Redesigning a nanobody against a DUF3848 protein

The target is a DUF3848 domain-containing protein from Eubacteriales, possibly one domain of it: MDTKELNEKLLKQMRDEQDHYREWLVSLSPEDILHHAYEYAVREDILASLGWMDLEDNLAQTLLDCDKPLQDIYDRWENLETSYMEIIWDTIQQQAKDAEKLKENDEMTM

The starting nanobody, numbered sequentially along its chain like the target, is: EVQLVESGGGLVRAGGSLRLSCAASLRSSSLSVSAQGWFRQDPGKEREFVAAIFWTRGFTSYPDSVKGRFTISKDNARNAVYLQMNNLKPEDTAVYYCAVMARYGSTTEVETYWGQGTQVTVSS

Folding the sequences together gives this model.
């Protein structure tokens, strides 16, 4: 099995895992579904990455041997230490600065 | 249903720059987009992944061959995706395709939709 075929097999298995997750989600109340929105979106990004990029054979085979590789990858993502909230705070500040500059320009066009 | 129109290709000397644009028309409310990106293809070869921007937070990805030289971005107000290509090399010569990865409906398999392509030629 060449690398492309191995990765296509992995992707199909992981998409089946996501389909079961989606079936579970839609069984919940609308409010409870919202609590899982972040996880659902990240899982979709994981699948998209494997849709356009291939893993080396040994890595792809290792994930194929796992029971729930999509869940495992998401759990690892969730536990990463990142600058996520710092980036959000910087983004809030930069948007406010840009809006302030536009307001100053509008006041000066008279 | 999904229409992708590339522009910005052309002839450029090695070391030069080009900016490709992709205008997307996504005409179905049932279409769930997972990624937007660019591929390229030499005659007689398979399409090669060049750049992607993903649904969550707009993360980007590039192969080593273009990393640091190419930058993908999007403009949600214009529904457009761009590829800034700097320090171009003759090996970058190819037809460049805009791509959208999307699911139509909740149970339909994910598909990649392609534009018609735009030629980029890098001369020595």
């Amino acid at each position: 099995m060449d690398t492309k075929e191995l990765n296509e097999k992995l992707l199909k298995q992981m998409r089946d895992e996501q389909d079961h997750y989606r079936e579970w989600l839609v069984s919940l109340s609308p409010e409870d579904i919202l609590h899982h929105a972040y996880e659902y979106a990240v899982r979709e990004d994981i699948l998209a990455s494997l849709g356009w990029m291939d893993l080396e054979d040994n890595l792809a085979q290792t994930l194929l041997d796992c029971d729930k590789p999509l869940q495992d990858i998401y759990d690892r993502w969730e536990n990463l230490e990142t600058s996520y909230m710092e980036i959000i705070w910087d983004t809030i500040q930069q948007q406010a600065k840009d809006a302030e500059k536009l307001k100053e320009n509008d006041e000066m066009t008279m | 249903e999904v229409q992708l129109v590339e522009s910005g290709g052309g002839l450029v000397r090695a070391g030069g720059s080009l900016r490709l644009s992709c205008a997307a028309s996504l005409r179905s409310s049932s279409l769930s987009v997972s990624a937007q990106g660019w591929f390229r293809q030499d005659p007689g070869k398979e399409r090669e992944f060049v750049a992607a921007i993903f649904w969550t937070r707009g993360f980007t990805s590039y192969p080593d061959s273009v990393k640091g030289r190419f930058t993908i971005s999007k403009d949600n107000a214009r529904n457009a995706v761009y590829l800034q290509m700097n320090n171009l090399k003759p090996e970058d010569t190819a037809v460049y395709y805009c791509a959208v990865m999307a699911r139509y409906g909740s149970t339909t398999e994910v598909e990649t939709y392609w534009g018609q392509g735009t030629q980029v030629t890098v001369s020595s």

Every structure and every effect on binding described here comes from computation, not from an experiment.

Round 1. Which way does affinity shift when the binder changes G to V at position 37?

Prediction: Steeply downward, so the starting design remains the parent, the design on which the next replacement is made. G37, in CDR1, only grazes the target's W52, and with valine there the complex cannot be modelled reliably. A branched side chain may not fit where glycine had none, though there are no new contacts to confirm this.

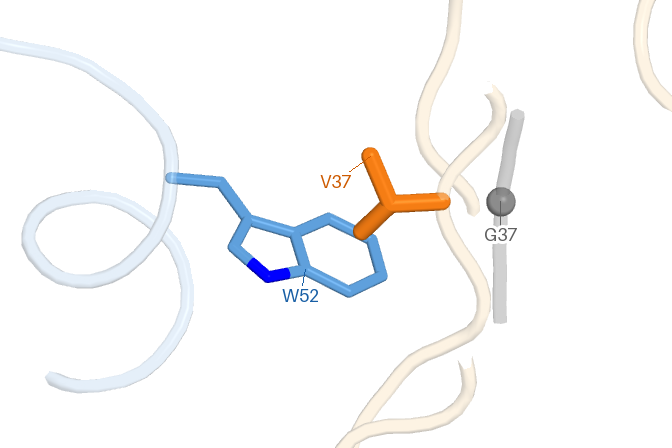
G to V at position 37, overlaid on the parent's pose, with the old residue in gray, the new one in orange and target W52 in blue. Here and below, any dashes link polar atoms that lie close in one sampled model; the text follows the consensus of the predictions, so the two can differ.

Round 2. Will the target be bound less tightly after W to E at position 55, T to F at position 56 and T to R at position 108?

Prediction: No, more tightly, and all three replacements enter the new parent. In CDR2, T56 gives up hydrogen bonds to target D45 and the backbone of A41, while the incoming phenylalanine lies against target A41 and E44. W55 rested on target E44, whereas E55 just brushes D45. Position 108, in CDR3, has no lasting contact either way.

Elsewhere, binder R57 gains a backbone hydrogen bond to target D45, and binder R103 loses its salt bridge to target E44. Burying the new ring may outweigh the lost polar bonds, but no single replacement can take the credit.

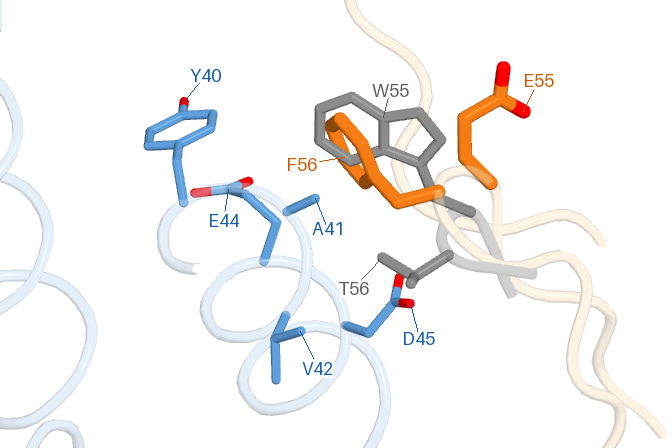
T to F at position 56 and W to E at position 55, with target Y40, A41, V42, E44 and D45.

Round 3. What happens to complex formation with A to V at position 35, F to L at position 54 and R to K at position 103?

Prediction: It is strongly disfavoured, and the parent stays. In the parent, A35 touches target W52, F54 covers target A48 and S49, and R103 sits near the similarly charged target R22. The variant has no dependable pose, so contacts cannot tell us which replacement does the damage.

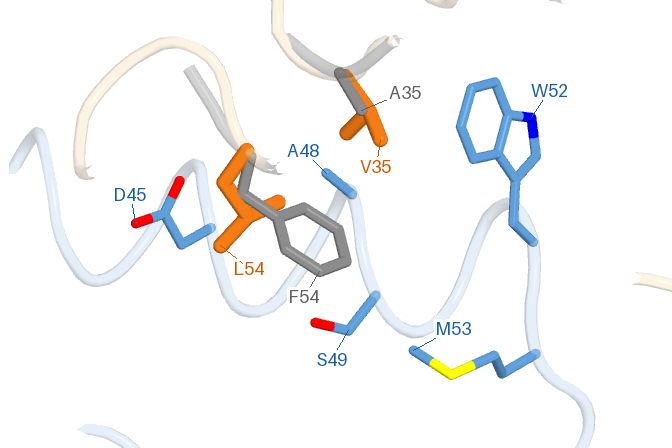
F to L at position 54 and A to V at position 35, overlaid on the parent's pose, with target D45, A48, S49, W52 and M53.

Round 4. In which direction does affinity move with A to S at position 52, F to I at position 56 and F to H at position 59?

Prediction: Sharply down, and none is kept. These CDR2 residues all make packing contacts in the parent: A52 with target W52, F56 with target A41 and E44, and F59 with target W77. No trustworthy complex emerges for the variant. Making two of these sites more polar while shrinking the third plausibly costs too much hydrophobic contact.

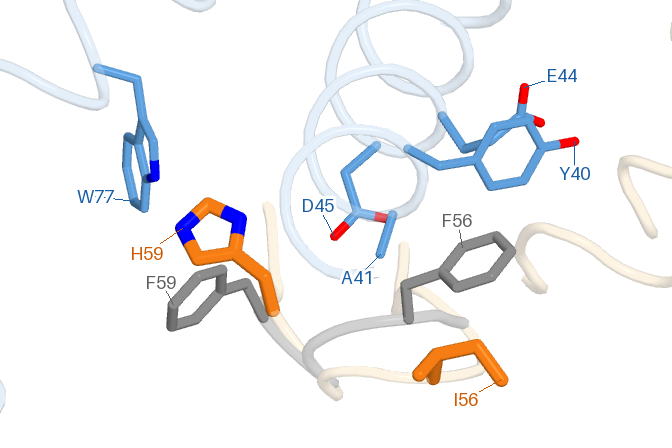
F to I at position 56 and F to H at position 59, overlaid on the parent's pose, with target Y40, A41, E44, D45 and W77.

Round 5. Does the binder's hold loosen after T to D at position 112?

Prediction: No, it is about equally tight, and the parent keeps threonine. Both residues at this CDR3 position lie against target W52 and hydrogen-bond to it. Each offers a side-chain oxygen, which may be why aspartate can stand in.

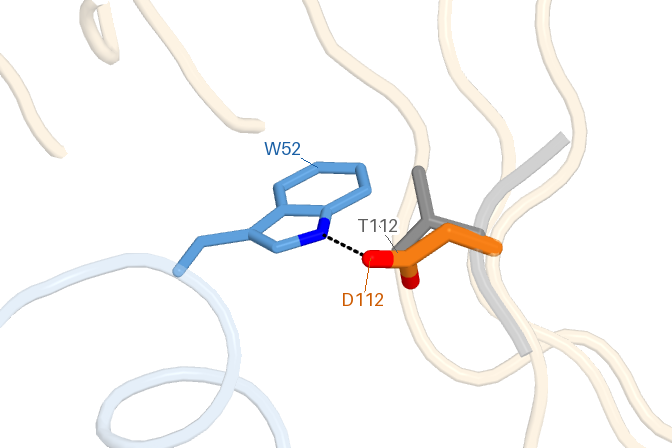
T to D at position 112, with target W52.

Round 6. How does R to M at position 57 affect complex formation?

Prediction: The complex is favoured, and this variant becomes the parent. R57 offered only a backbone hydrogen bond to target D45. Methionine preserves that bond and also settles against target Y38, V42 and D45, while binder F54 gains contact with D45. A flexible, nonpolar chain seems to suit the tyrosine and valine surface better than a charged one, even with an aspartate nearby.

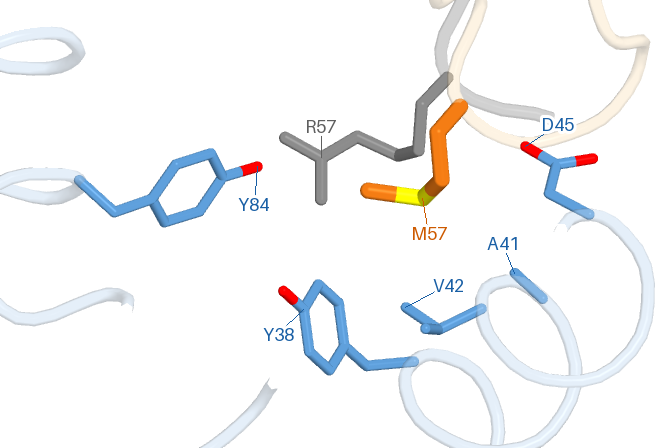
R to M at position 57, with target Y38, A41, V42, D45 and Y84.

Round 7. Which way does A to F at position 99 push affinity?

Prediction: Far downward, so alanine stays. A99, in CDR3, already reaches target W52 with just a methyl group, and the phenylalanine variant cannot be placed on the target with any certainty. The likely reason is that the added ring claims space the tryptophan needs.

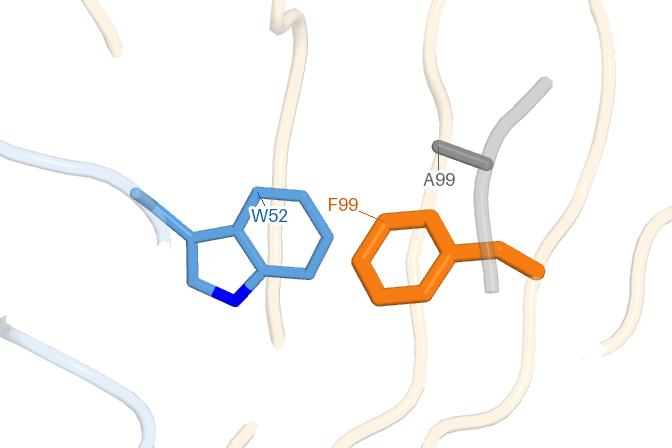
A to F at position 99, overlaid on the parent's pose, with target W52.

Round 8. Is the target held less tightly after G to L at position 105?

Prediction: No, about as tightly, and the parent is unchanged. Neither residue at this CDR3 position keeps contact with the target. Nearby, binder R103 regains its salt bridge to target E44 and leaves target R22, but binder R108 now approaches that positive charge. These shifts may cancel, or simply matter little.

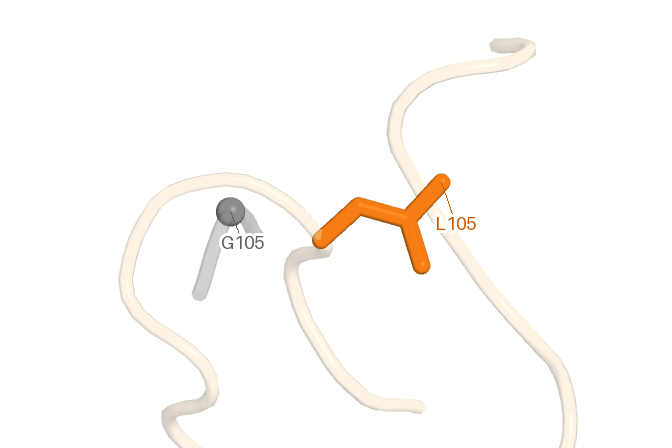
G to L at position 105, with no target residue close enough to draw.

Round 9. What does T to D at position 112 do to complex formation now that the parent carries M57?

Prediction: It leaves it essentially unaffected, and threonine again stays. Aspartate once more preserves both the hydrogen bond and the close contact with target W52. The site appears to tolerate a negative charge without gaining from it.

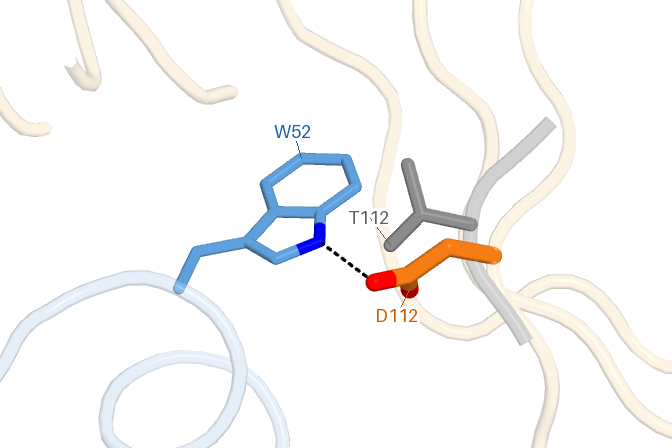
T to D at position 112, beside target W52.

Round 10. Where does affinity go with S to L at position 34?

Prediction: Upward, and L34 joins the parent. Serine at this CDR1 position skims target D45 and A48, and leucine touches those and E44 only lightly. Binder R103 recovers its salt bridge to target E44, while binder R108 moves near target R22.

The contacts do not fully explain the gain, since the same salt bridge appeared in round 8 without benefit. Leucine may shield the edge of the interface or steady the neighbouring loops.

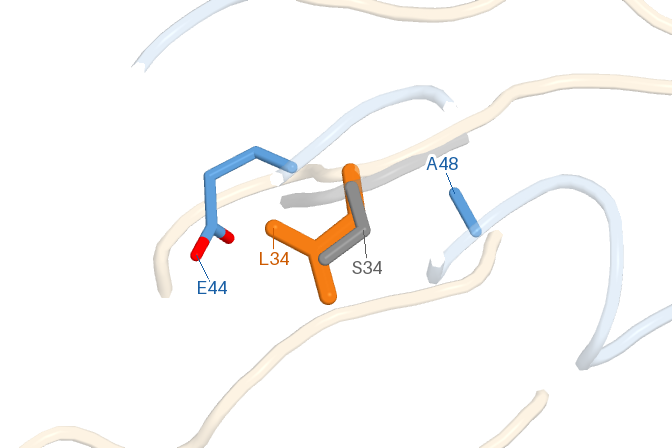
S to L at position 34, with target E44 and A48.

Round 11. How does complex formation respond to A to M at position 52, F to V at position 54 and G to P at position 58?

Prediction: It is disfavoured, and the parent stands. Binder M52 keeps alanine's contact with target W52 and extends to A48 and S49. However, F54 spanned target D45, A48, S49 and M53, and valine reaches only D45. Proline also loses glycine's faint touch on D45. Methionine may be an incomplete substitute for the missing ring, or proline may strain CDR2, but these effects cannot be separated.

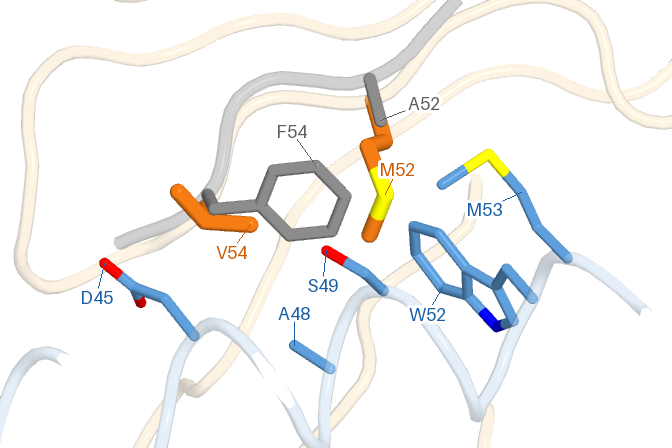
F to V at position 54 and A to M at position 52, with target D45, A48, S49, W52 and M53.

Round 12. Will binding weaken after G to M at position 37, F to M at position 54 and G to V at position 58?

Prediction: Yes, greatly, and all three are dropped. In the parent, G37 and G58 lie at the fringe of target W52 and D45 respectively, and F54 spreads across the target from D45 to M53. The variant yields no credible bound structure. Crowding at position 37 would echo round 1, although losing the ring or the second glycine could also contribute.

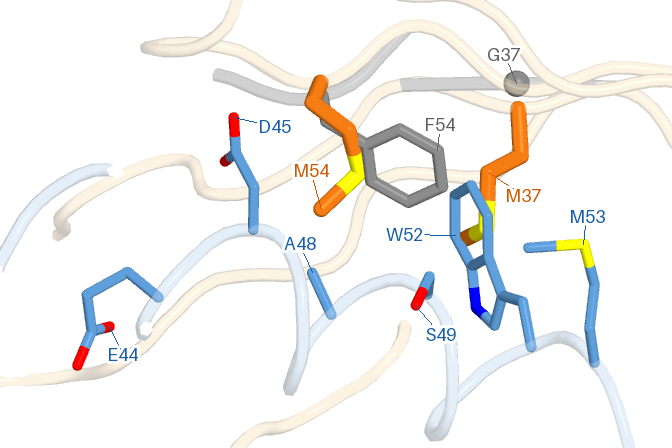
F to M at position 54 and G to M at position 37, overlaid on the parent's pose, with target E44, D45, A48, S49, W52 and M53.

Round 13. In which direction does M to V at position 57 shift affinity?

Prediction: Neither, to any real extent, so methionine stays. Valine retains the backbone hydrogen bond to target D45 and the contact with V42, trading packing against Y38 and D45 for A41. Binder G58 adds a backbone hydrogen bond to target D45 and binder F59 leans on it, while binder F54 loses target M53. A smaller nonpolar residue seems to serve because the loop adjusts around it.

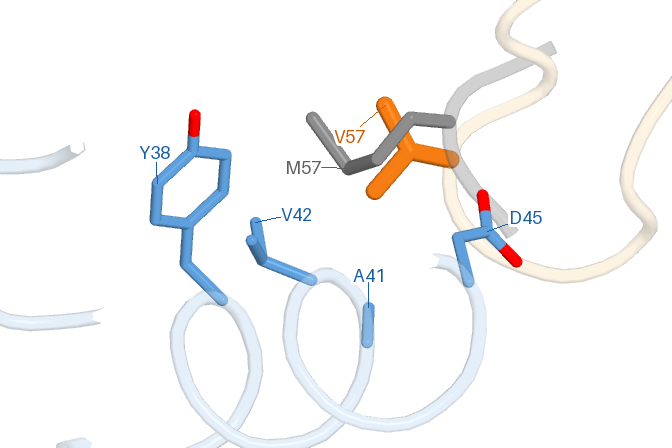
M to V at position 57, with target Y38, A41, V42 and D45.

Round 14. Will the target be bound less tightly after A to L at position 35?

Prediction: Yes, far less tightly, and the parent keeps alanine. Leucine still meets target W52 and also reaches A48, but CDR2 contacts change with it. Binder F54 loses target A48 and M53, binder F56 loses target Y40, and binder M57 picks up target Y84. The larger side chain probably acts as a wedge, gaining its own contact while unseating the aromatic rings.

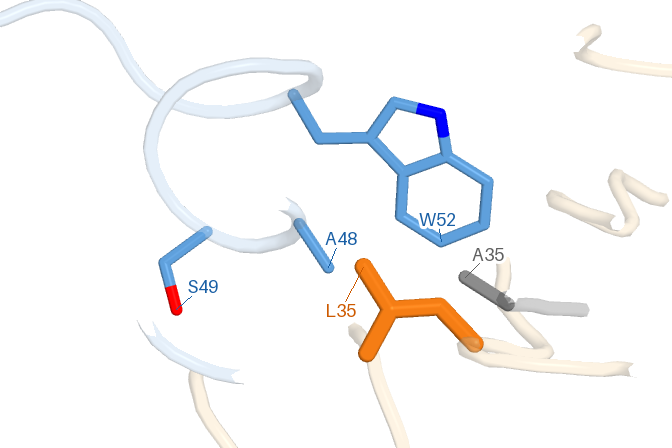
A to L at position 35, with target A48, S49 and W52.

Round 15. What is the effect of F to W at position 56 on complex formation?

Prediction: Little or none, and phenylalanine remains. Tryptophan covers the same target residues, Y40, A41 and E44, and keeps the backbone hydrogen bond to D45 that F56 makes in this parent. Binder R103 moves away from target R22 with no evident benefit. The site seems to have room for a larger ring but nothing more to offer it.

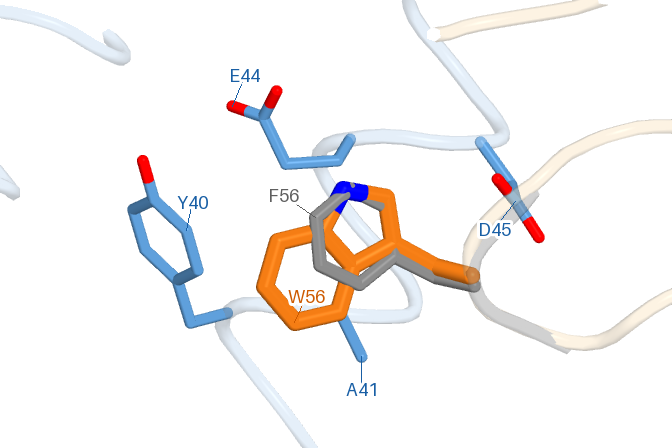
F to W at position 56, with target Y40, A41, E44 and D45.

Round 16. Which way does affinity move after M to D at position 101?

Prediction: Steeply down, so methionine is retained. M101, in CDR3, stretches over target A48, G51 and W52. Aspartate still touches W52 and forms a hydrogen bond to it, but abandons A48 and G51, and binder T112 loses both its bond and its packing with W52. The new hydrogen bond apparently just displaces an old one, at the price of putting a charge on a nonpolar patch.

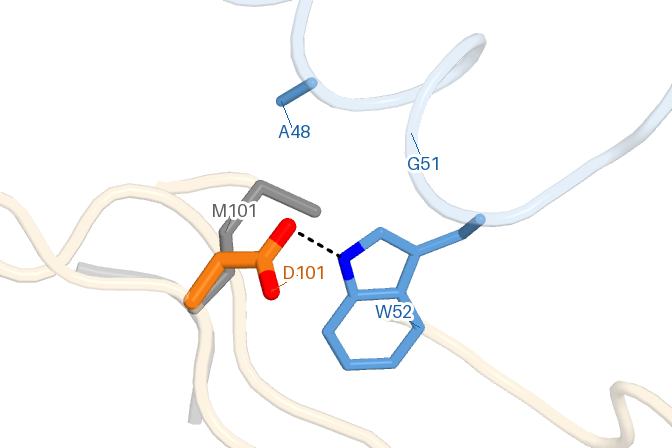
M to D at position 101, with target A48, G51 and W52.

Round 17. Does the hold on the target slacken with A to E at position 35, F to I at position 56 and R to Q at position 108?

Prediction: Yes, by a wide margin, and the parent stays. E35 adds target A48 to its W52 contact, as leucine did. I56 keeps target A41 and E44 but loses Y40 and the backbone hydrogen bond to D45. Binder M57 also loses its bond to D45, and binder F54 and S61 both part from target M53.

Q108 turns a like-charge encounter with target R22 into a hydrogen bond, which looks helpful but does not rescue the combination. Round 14 makes bulk at position 35 a suspect, though isoleucine may share the blame.

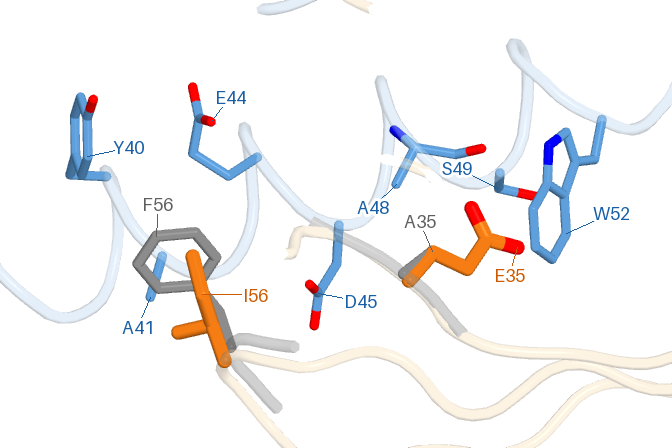
F to I at position 56 and A to E at position 35, with target Y40, A41, E44, D45, A48, S49 and W52.

Round 18. How does complex formation fare with M to Y at position 57?

Prediction: It is strongly disfavoured, and methionine stays. Tyrosine keeps target Y38, V42 and the backbone hydrogen bond to D45, and adds A41, but neither it nor binder F54 now rests against D45. These modest changes hardly explain so large a drop. Since methionine and valine both serve, a big, rigid ring may be hard for the loop to accommodate.

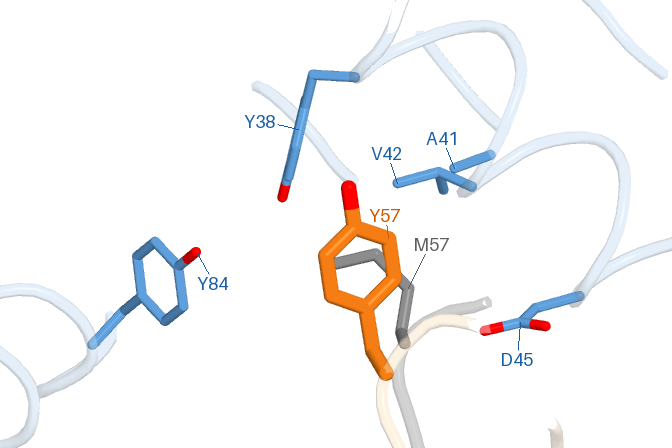
M to Y at position 57, with target Y38, A41, V42, D45 and Y84.

The best design overall is the parent made in round 10. It carries S to L at position 34, W to E at position 55, T to F at position 56, R to M at position 57 and T to R at position 108. Its interface is modelled with confidence, and it is predicted to bind far better than the starting nanobody.

Its sequence is: EVQLVESGGGLVRAGGSLRLSCAASLRSSSLSVLAQGWFRQDPGKEREFVAAIFEFMGFTSYPDSVKGRFTISKDNARNAVYLQMNNLKPEDTAVYYCAVMARYGSTREVETYWGQGTQVTVSS

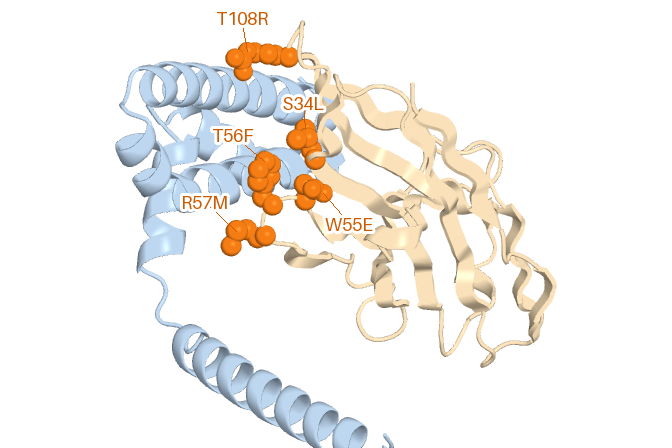
The whole final complex, with the target in pale blue, the binder in pale orange and the side chains that differ from the start as orange spheres.

The predictions favour a binder that gives target W52 a snug, mostly nonpolar pocket. Binder A35, F39, F49, A52, A99 and M101 line it, and position 112 supplies a hydrogen bond from either threonine or aspartate. Positions 35, 37 and 99 are best kept small, since every variant that enlarges one is predicted to bind far worse. Position 101 favours the long, nonpolar methionine over a short acid.

Along the target helix from Y38 to S49, the predictions favour hydrophobic CDR2 side chains together with backbone hydrogen bonds to target D45. That means phenylalanine or tryptophan at binder position 56, methionine or valine at 57, and probably phenylalanine at 54 and 59, though those two are only ever replaced in combinations. Leucine is preferred to serine at position 34, on the rim. The things to avoid are extra bulk in the W52 pocket, aspartate at 101, arginine or tyrosine at 57, and any new contact that comes at the cost of its neighbours' packing.